# A minibinder for a DUF3617 family protein

The target is a DUF3617 family protein from Alphaproteobacteria.

Target sequence: MKNLIIFLILMLLPQFAYAKENLVLKGYWFECEFSEKTVPPKDQCEMLDDDGFNFKEDVAIHVKNISSKETKCKKNKIGQCFQSNTKSINITIGRSDQIKFQDSNLILTFLGCSQKFKLKNYINFIEAMPDKKRCFWTGKKHFYLKKFDGSVNIKK

Starting binder sequence: RRFFMDEYDEEPELPSDEDVVEKKVEEQNGFLVATFFLKDGEVLIVAKSRDGRYWVKLYDAEDY

The two are predicted to dock like this:
């Protein structure tokens, strides 16, 4: 009538929940989308020449990829260029100084409204889900980010 | 830009009335916000600040 094994197992369960609370992001991550011709898995998110973030532990800096101002690029349905250069990109620092990254949440303050996005990390991409209450400029239910591992050049 | 709006110093070209299914105008935090729901399901948002700058975003039918 002594179940010491059950007590030991129960003592271990909280460790797994506690260990999963910290999401640490580093480096440059840019908006990406899945190709219409590419069926799952979600690890095939194609990077766009568009908005992104430089993550530094608990800080995120908004950046803009400006590498495909050239005339020839593959485009999506709304005319955004796909980024083809895997070795080097040019960026500018974005206009939003009101970006916070805390506890796996990305908080964007824009046009007087603060929008929280819950980040879910998949190995090769991030899914960002907006809260139920959305700012008027938050149209998409969620968006994706892909890590860029090449060289980043900052332009004025 | 998928989740940020672009800023302009001049008023953008607005859709013609025949392409607009519904228009909503509201004020938020000192911005005058016009939302145009288009026949093809696209959504155009135009916000004007008090200092006269414009912020524009076009959403595809499935993105809004």
């Amino acid at each position: 009538m002594k179940n010491l094994i059950i007590f030991l197992i129960l003592m271990l369960l909280p460790q797994f929940a506690y260990a999963k609370e910290n999401l640490v992001l580093k480096g440059y991550w840019f908006e990406c989308e899945f190709s219409e011709k590419t069926v799952p898995p979600k690890d095939q998110c194609e990077m766009l020449d568009d908005d992104g973030f430089n993550f530094k532990e608990d800080v995120a800096i908004h950046v803009k990829n400006i590498s495909s101002k050239e005339t020839k690029c593959k485009k999506n349905k709304i005319g955004q260029c796909f980024q083809s250069n895997t070795k080097s990109i040019n960026i500018t620092i974005g206009r939003s100084d009101q970006i916070k990254f805390q506890d796996s949440n990305l908080i964007l303050t824009f046009l007087g409204c603060s929008q929280k996005f819950k980040l879910k990390n998949y190995i090769n991409f991030i899914e960002a889900m907006p809260d139920k209450k959305r700012c008027f400029w938050t149209g998409k239910k969620h968006f994706y980010l892909k890590k860029f591992d090449g060289s980043v050049n900052i332009k004025k | 830009r998928r989740f940020f709006m672009d800023e302009y110093d001049e008023e953008p070209e607005l859709p013609s009335d025949e392409d607009v299914v519904e228009k909503k105008v509201e004020e938020q935090n000192g911005f005058l916000v016009a939302t145009f729901f288009l026949k093809d399901g696209e959504v155009l948002i135009v916000a004007k600040s008090r200092d006269g700058r414009y912020w524009v975003k076009l959403y595809d039918a499935e993105d809004y």

Every structure here is computed, and every verdict on binding comes from a prediction about the interface, not from a measurement.

## Strand 5 and the C-terminal tail

Step 1 makes two swaps on the binder's fifth strand, W55Y and Y59F, and the design is predicted to bind far better. Tyr55 rests on the target's Phe110 and Leu111, as the tryptophan did. Phe59 gives up the tyrosine's hydrogen bonds to the backbone of target Trp137 and Gly139, and instead lies along Trp137, Thr138 and Gly139. Binder Asp63 also gains a hydrogen bond to the backbone of target Lys141. Losing the hydroxyl may let the ring settle against this loop, though neither swap is tested alone. This becomes the parent sequence.

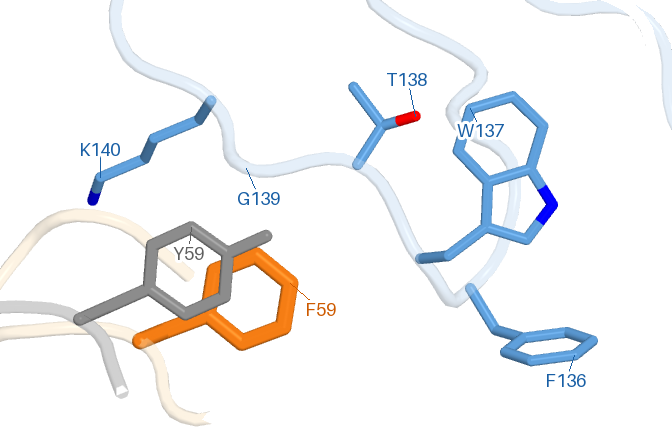
Y59F beside target residues Phe136 to Lys140, with the old side chain in gray, the new one in orange and the target in blue. Dashes in these pictures mark polar contacts in a single prediction; the text goes by what most predictions agree on, which may be fewer bonds.

Step 2 combines N29T, A61Y and E62W, and predicted affinity is much lower. Like the residues they replace, Thr29 only brushes the target's Leu111 to Cys113, and Trp62 only grazes its Lys141. Tyr61 finds no lasting partner. The damage seems indirect: binder Ile45 leaves target Phe136, Phe59 leaves Trp137, and Asp63 loses its bond to Lys141. The parent sequence stays.

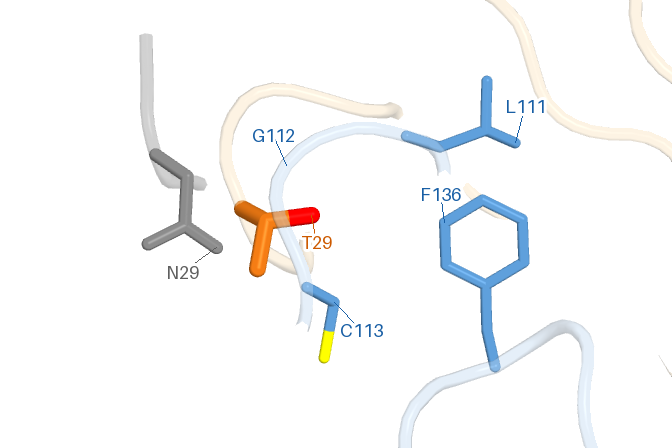
N29T with target Leu111, Gly112, Cys113 and Phe136.

Step 3 pairs A61Y with E62Q and is expected to give a much weaker binder. Tyr61 loses the alanine's light touch on target Lys141, while Gln62 merely skims target Lys77 and Lys140. The binder's Phe59 and Asp63 lose the same contacts as before. A bulky residue at 61, or the loss of an acid near these lysines, could be unsettling the tail. Neither swap is kept.

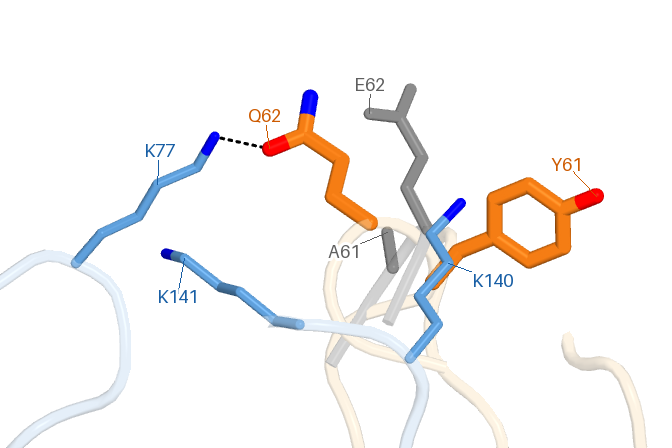
A61Y and E62Q with target Lys77, Lys140 and Lys141.

With F3M, E62R and Y64Q in step 4, the design is predicted to bind far worse. In the binder's N-terminal loop, Met3 keeps the phenylalanine's contacts with target Asp51, Phe53 and Phe143 and adds a backbone hydrogen bond to Asp51, but misses Leu108. Arg62 brings a positive charge up against target Lys77, a likely source of repulsion, and Gln64 makes little contact. The whole binder shifts, pulling Phe59 off target Trp137 and Thr138. These swaps are dropped.

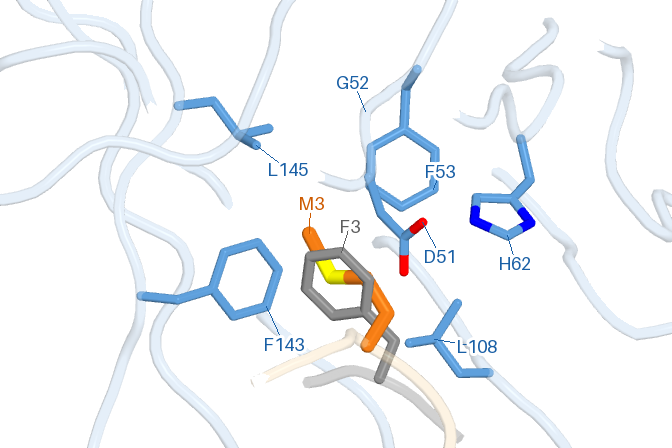
F3M among target residues including Asp51, Phe53, Leu108 and Phe143.

Step 5 tries E62M and D63S, and predicted affinity falls sharply. Binder Asp63 had packed against target Lys141 and hydrogen-bonded to the backbone of Lys140 and Lys141. Ser63 hardly reaches either, and Met62 offers little in return. Farther off, binder Arg2 loses its salt bridge to target Glu31. Stripping the acids from this stretch probably loosens its hold on the lysine-bearing loop, and the parent sequence is unchanged.

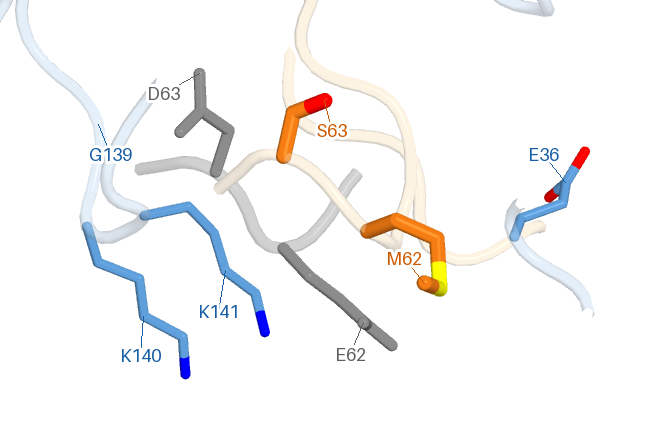
E62M and D63S near target Gly139, Lys140 and Lys141.

## The N-terminal loop

Step 6 brings F3I and, on strand 3, F31Y, and the result is expected to be a stronger binder. Ile3 holds target Glu31 and Phe143, giving up the phenylalanine's contacts with Asp51, Phe53 and Leu108. Tyr31 stays on target Leu111 but leaves Phe136. Binder Tyr64 picks up target Lys133, while Arg2 loses its bridge to Glu31. The contacts do not readily explain the gain, but both swaps enter the parent sequence.

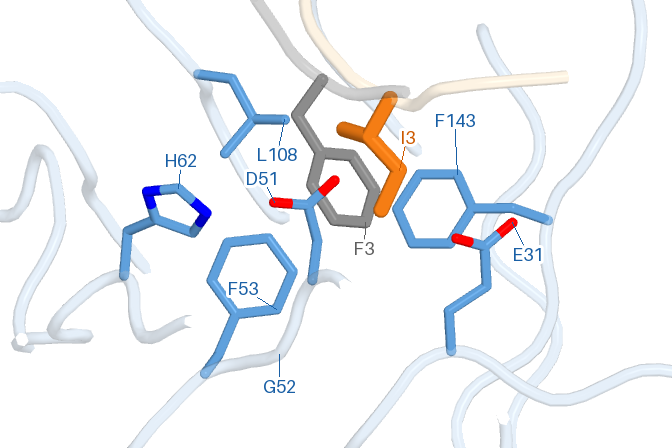
F3I with target residues including Glu31, Asp51, Phe53 and Phe143.

Step 7 introduces I3R, N29M and F59G, and predicted affinity is far lower. Arg3 forms a salt bridge with target Glu31 but abandons Phe143, and Met29 loosens the asparagine's contact with target Gly112. Gly59 has no side chain to lay along the target's Trp137 to Gly139. The binder moves, taking its Phe4 off target Leu108 and Phe110. The new charge pair apparently cannot pay for so much lost packing, and the swaps are discarded.

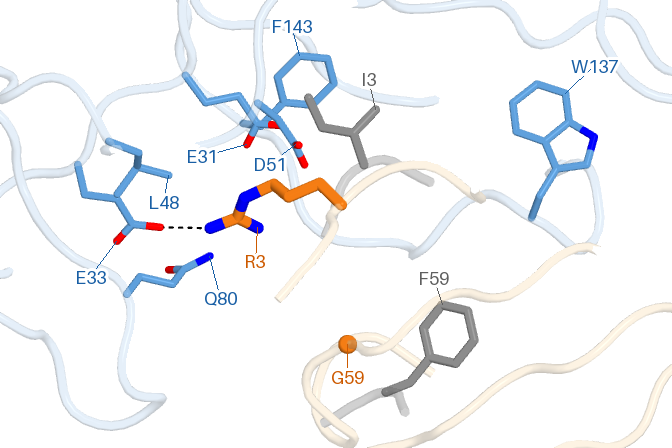
I3R and F59G with target residues including Glu31, Asp51, Trp137 and Phe143.

The swaps in step 8 are R1L, R2N and E7D, and this version is predicted to bind worse. Leu1 improves on the loosely placed arginine, touching target Phe143 and making backbone hydrogen bonds to Glu31 and Gln80. Asp7, on strand 1, gains a salt bridge to target Arg95. However, Asn2 forfeits the arginine's bridge to target Asp50, and binder Asp63 and Tyr64 lose contacts at the other end. Those losses may outweigh the gains. The parent sequence stands.

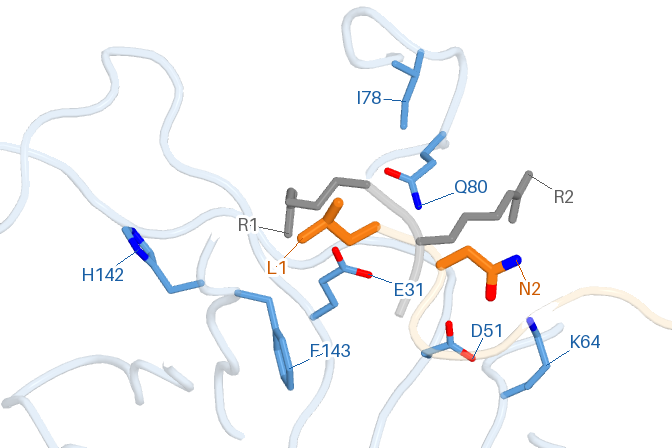
R1L and R2N near target residues including Glu31, Asp51, Gln80 and Phe143.

## Around the target's Trp137

Step 9, with K57V and Y64W, yields what is expected to be a much weaker binder. On strand 5, Lys57 had hydrogen-bonded to the backbone of target Trp137, which the short, nonpolar valine side chain cannot do. Trp64 trades the tyrosine's contacts with target Lys133 and Lys140 for one with Gly139. Binder Ile45 and Phe59 also come away from target Phe136 and Trp137, suggesting that this whole edge loosens. Both swaps are set aside.

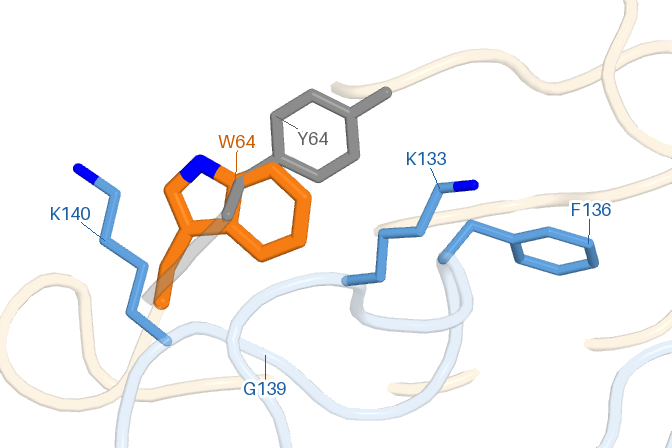
Y64W with target Lys133, Phe136, Gly139 and Lys140.

In step 10, Y31F and F59R leave predicted affinity much lower. Phe31 regains target Phe136, but Arg59 touches only Gly139 where the ring also covered Trp137 and Thr138. Binder Ile45 slips off Phe136, and Tyr55 off target Phe110. A flexible, positive side chain is plausibly a poor fit for a loop flanked by lysines and an arginine. The parent sequence is retained.

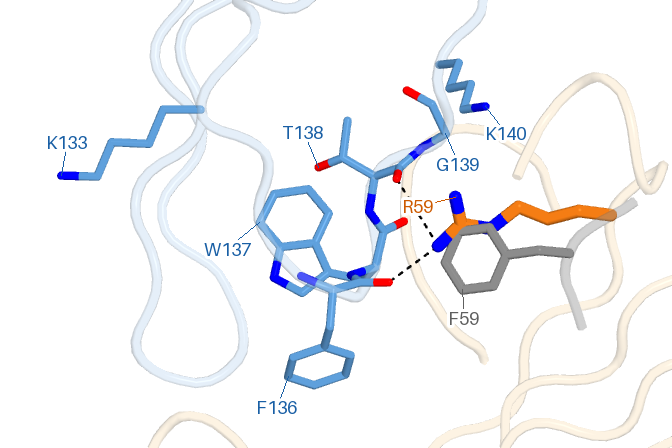
F59R beside target Lys133 and residues Phe136 to Lys140.

## The target's acidic patch

Step 11 makes R1N and R2F, and the design is predicted to bind worse. Asn1 hydrogen-bonds to target Asp50 and Asp51. Phe2 surrenders the salt bridge to Asp50 and settles against target Glu31, Phe53, Phe143 and Leu145. Meanwhile, binder Ile3 loses Glu31, and Phe4 loses target Leu108 and Phe110. The new ring seems to gain its place at its neighbors' expense, and the pair is not kept.

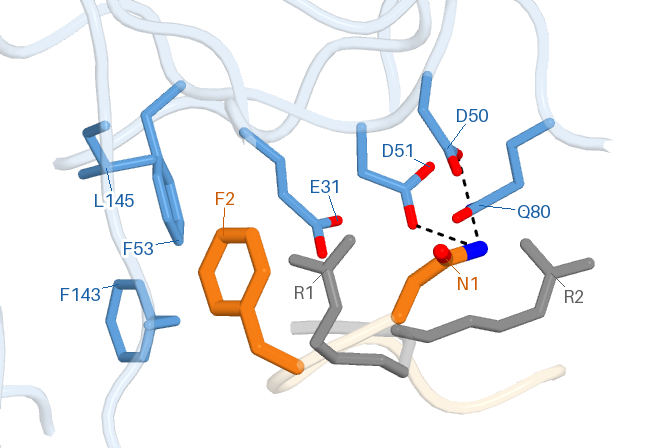
R1N and R2F near target Glu31, Asp50, Asp51, Phe53 and Phe143, with the old binder laid onto the new pose.

R1L and E7Y, in step 12, give lower predicted affinity. Leu1 now rests on target Asp51, an acid with little to offer a hydrocarbon side chain. Tyr7, like the glutamate before it, makes no consistent contact. Binder Ile3 loses target Glu31, while Asp63 and Tyr64 lose Gly139 and Lys133, distant changes with no obvious cause. The parent sequence carries on.

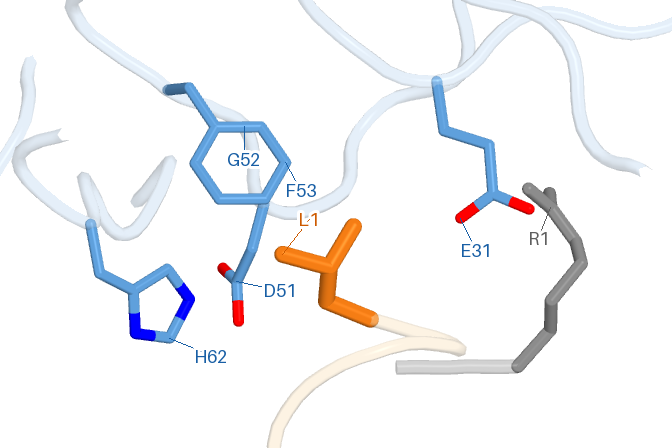
R1L near target Glu31, Asp51 and Phe53, with the old binder laid onto the new pose.

## The sheet face and the chain ends

Step 13 makes three aromatic swaps, Y31F, Y55W and Y64F, and predicted affinity is about the same. Phe31 and Trp55 both keep target Leu111, although Trp55 lets go of Phe110. Phe64 loses the tyrosine's hold on target Lys133 and Lys140. These positions appear to tolerate different rings, which hints that Y59F mattered more than W55Y in step 1. The parent sequence remains as it is.

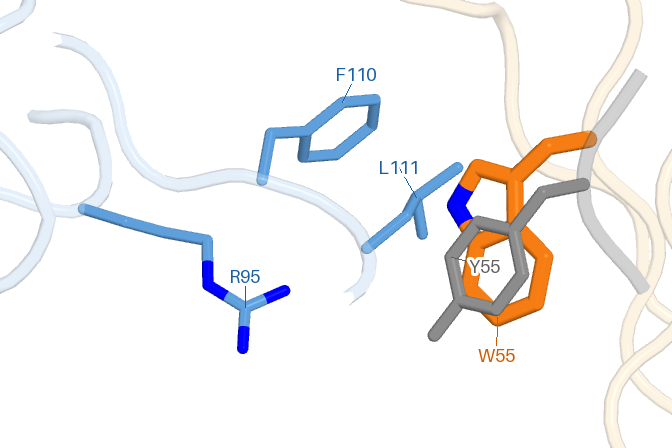
Y55W with target Arg95, Phe110 and Leu111.

Step 14 tests Q28W and Y64D, and the design is predicted to bind much worse. On strand 2, Trp28 keeps the glutamine's contact with target Phe136 and adds Cys113. Asp64 has no stable contact, and its binder neighbor Asp63 loses target Gly139 and its hydrogen bonds to Lys140. The tail's detachment is a plausible cause, though Trp28 cannot be cleared. Neither swap goes forward.

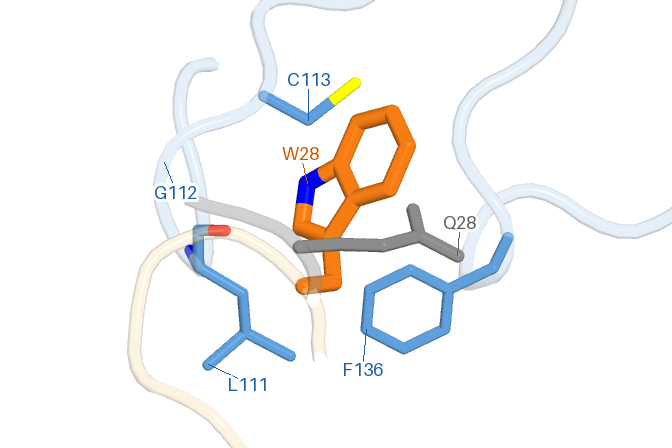
Q28W with target Leu111, Gly112, Cys113 and Phe136.

After Y31V, F59L and E62D in step 15, the design is expected to bind about as well as before. Val31 touches both Leu111 and Phe136 on the target. Leu59 keeps only target Gly139, but Asp62 turns a glancing contact with target Lys141 into a salt bridge. That bridge may offset the reduced packing, so a ring at 59 does not look indispensable. The parent sequence is left alone.

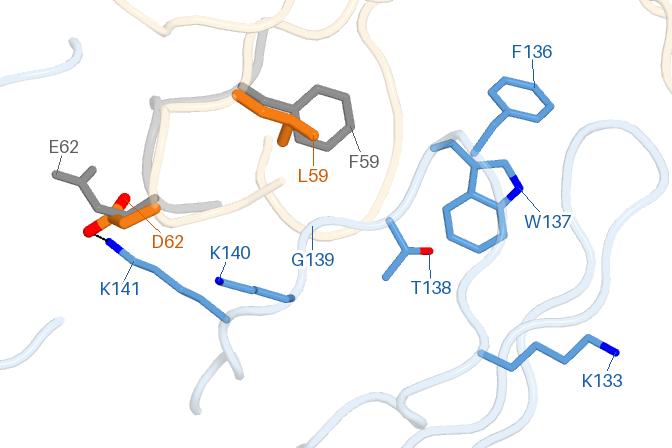
F59L and E62D beside target residues including Trp137, Gly139 and Lys141.

Step 16 combines R1N, F37Y and Y64R, and predicted affinity is higher. Asn1 hydrogen-bonds to target Asp51, and binder Arg2 gains salt bridges to target Glu31 and Glu33. Position 37, on strand 3, stays out of contact. Arg64 gives up target Lys133 and Lys140 and sits near the like-charged Arg134, which hardly looks helpful. The better-engaged N terminus is the likeliest explanation, although no swap is isolated. All three are kept.

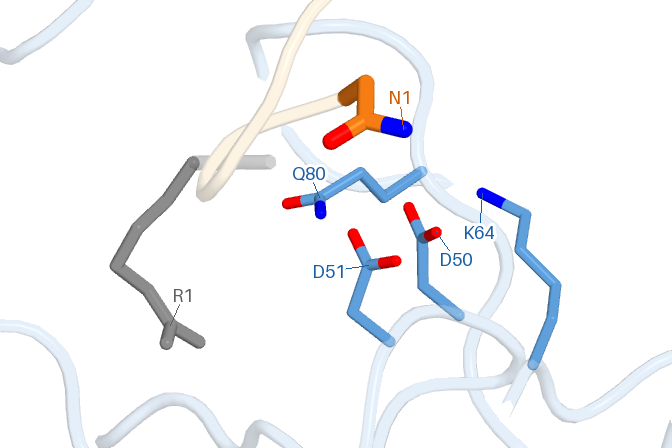
R1N with target Asp50, Asp51, Lys64 and Gln80, with the old binder laid onto the new pose.

## What this target wants

The best design comes from step 16 and carries R1N, F3I, F31Y, F37Y, W55Y, Y59F and Y64R. It has a confidently modelled interface and is predicted to bind far better than the starting binder.

Final binder sequence: NRIFMDEYDEEPELPSDEDVVEKKVEEQNGYLVATFYLKDGEVLIVAKSRDGRYYVKLFDAEDR

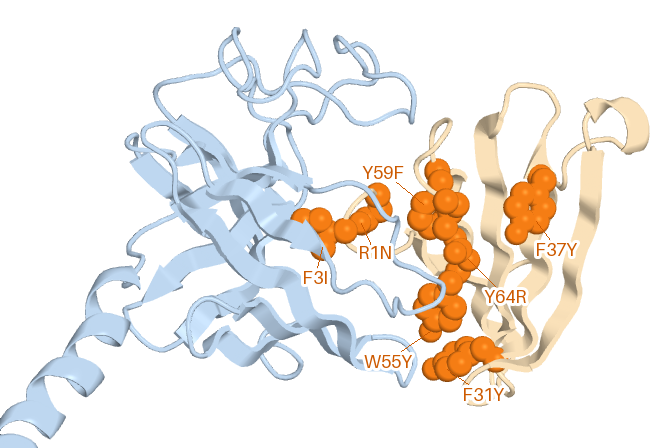
The final complex, with the target in pale blue, the binder in pale orange and the side chains that differ from the start as orange spheres.

At the binder's N terminus, the predictions favor polar residues facing the target's acids: Arg2 for Glu31 and Glu33, with Asn1 beside it for Asp51. Hydrophobic residues follow, with Ile3 on target Phe53 and Phe143, Phe4 on Leu108 and Phe110, and Met5 on Phe110, Phe136 and Trp137.

On the binder's sheet, they favor nonpolar packing. Val33, Ile45 and Ala47 meet target Phe136, while positions 31 and 55 cover Leu111 and allow some variety. Along the target's Trp137 loop, the preferred arrangement is binder Lys57 for a hydrogen bond and a hydrophobic residue at 59, with phenylalanine best supported. The tail does best with a small residue at 61 and acids at 62 and 63, near target Lys140 and Lys141.

Since the swaps always come in groups, the warnings are tentative. The predictions go against replacing Arg2, Lys57 or Asp63, putting glycine or arginine at 59, adding bulk at 61, or removing the negative charge at 62. They also discourage gaining a new contact at the cost of the binder's existing grip on the target's Phe136 to Lys141.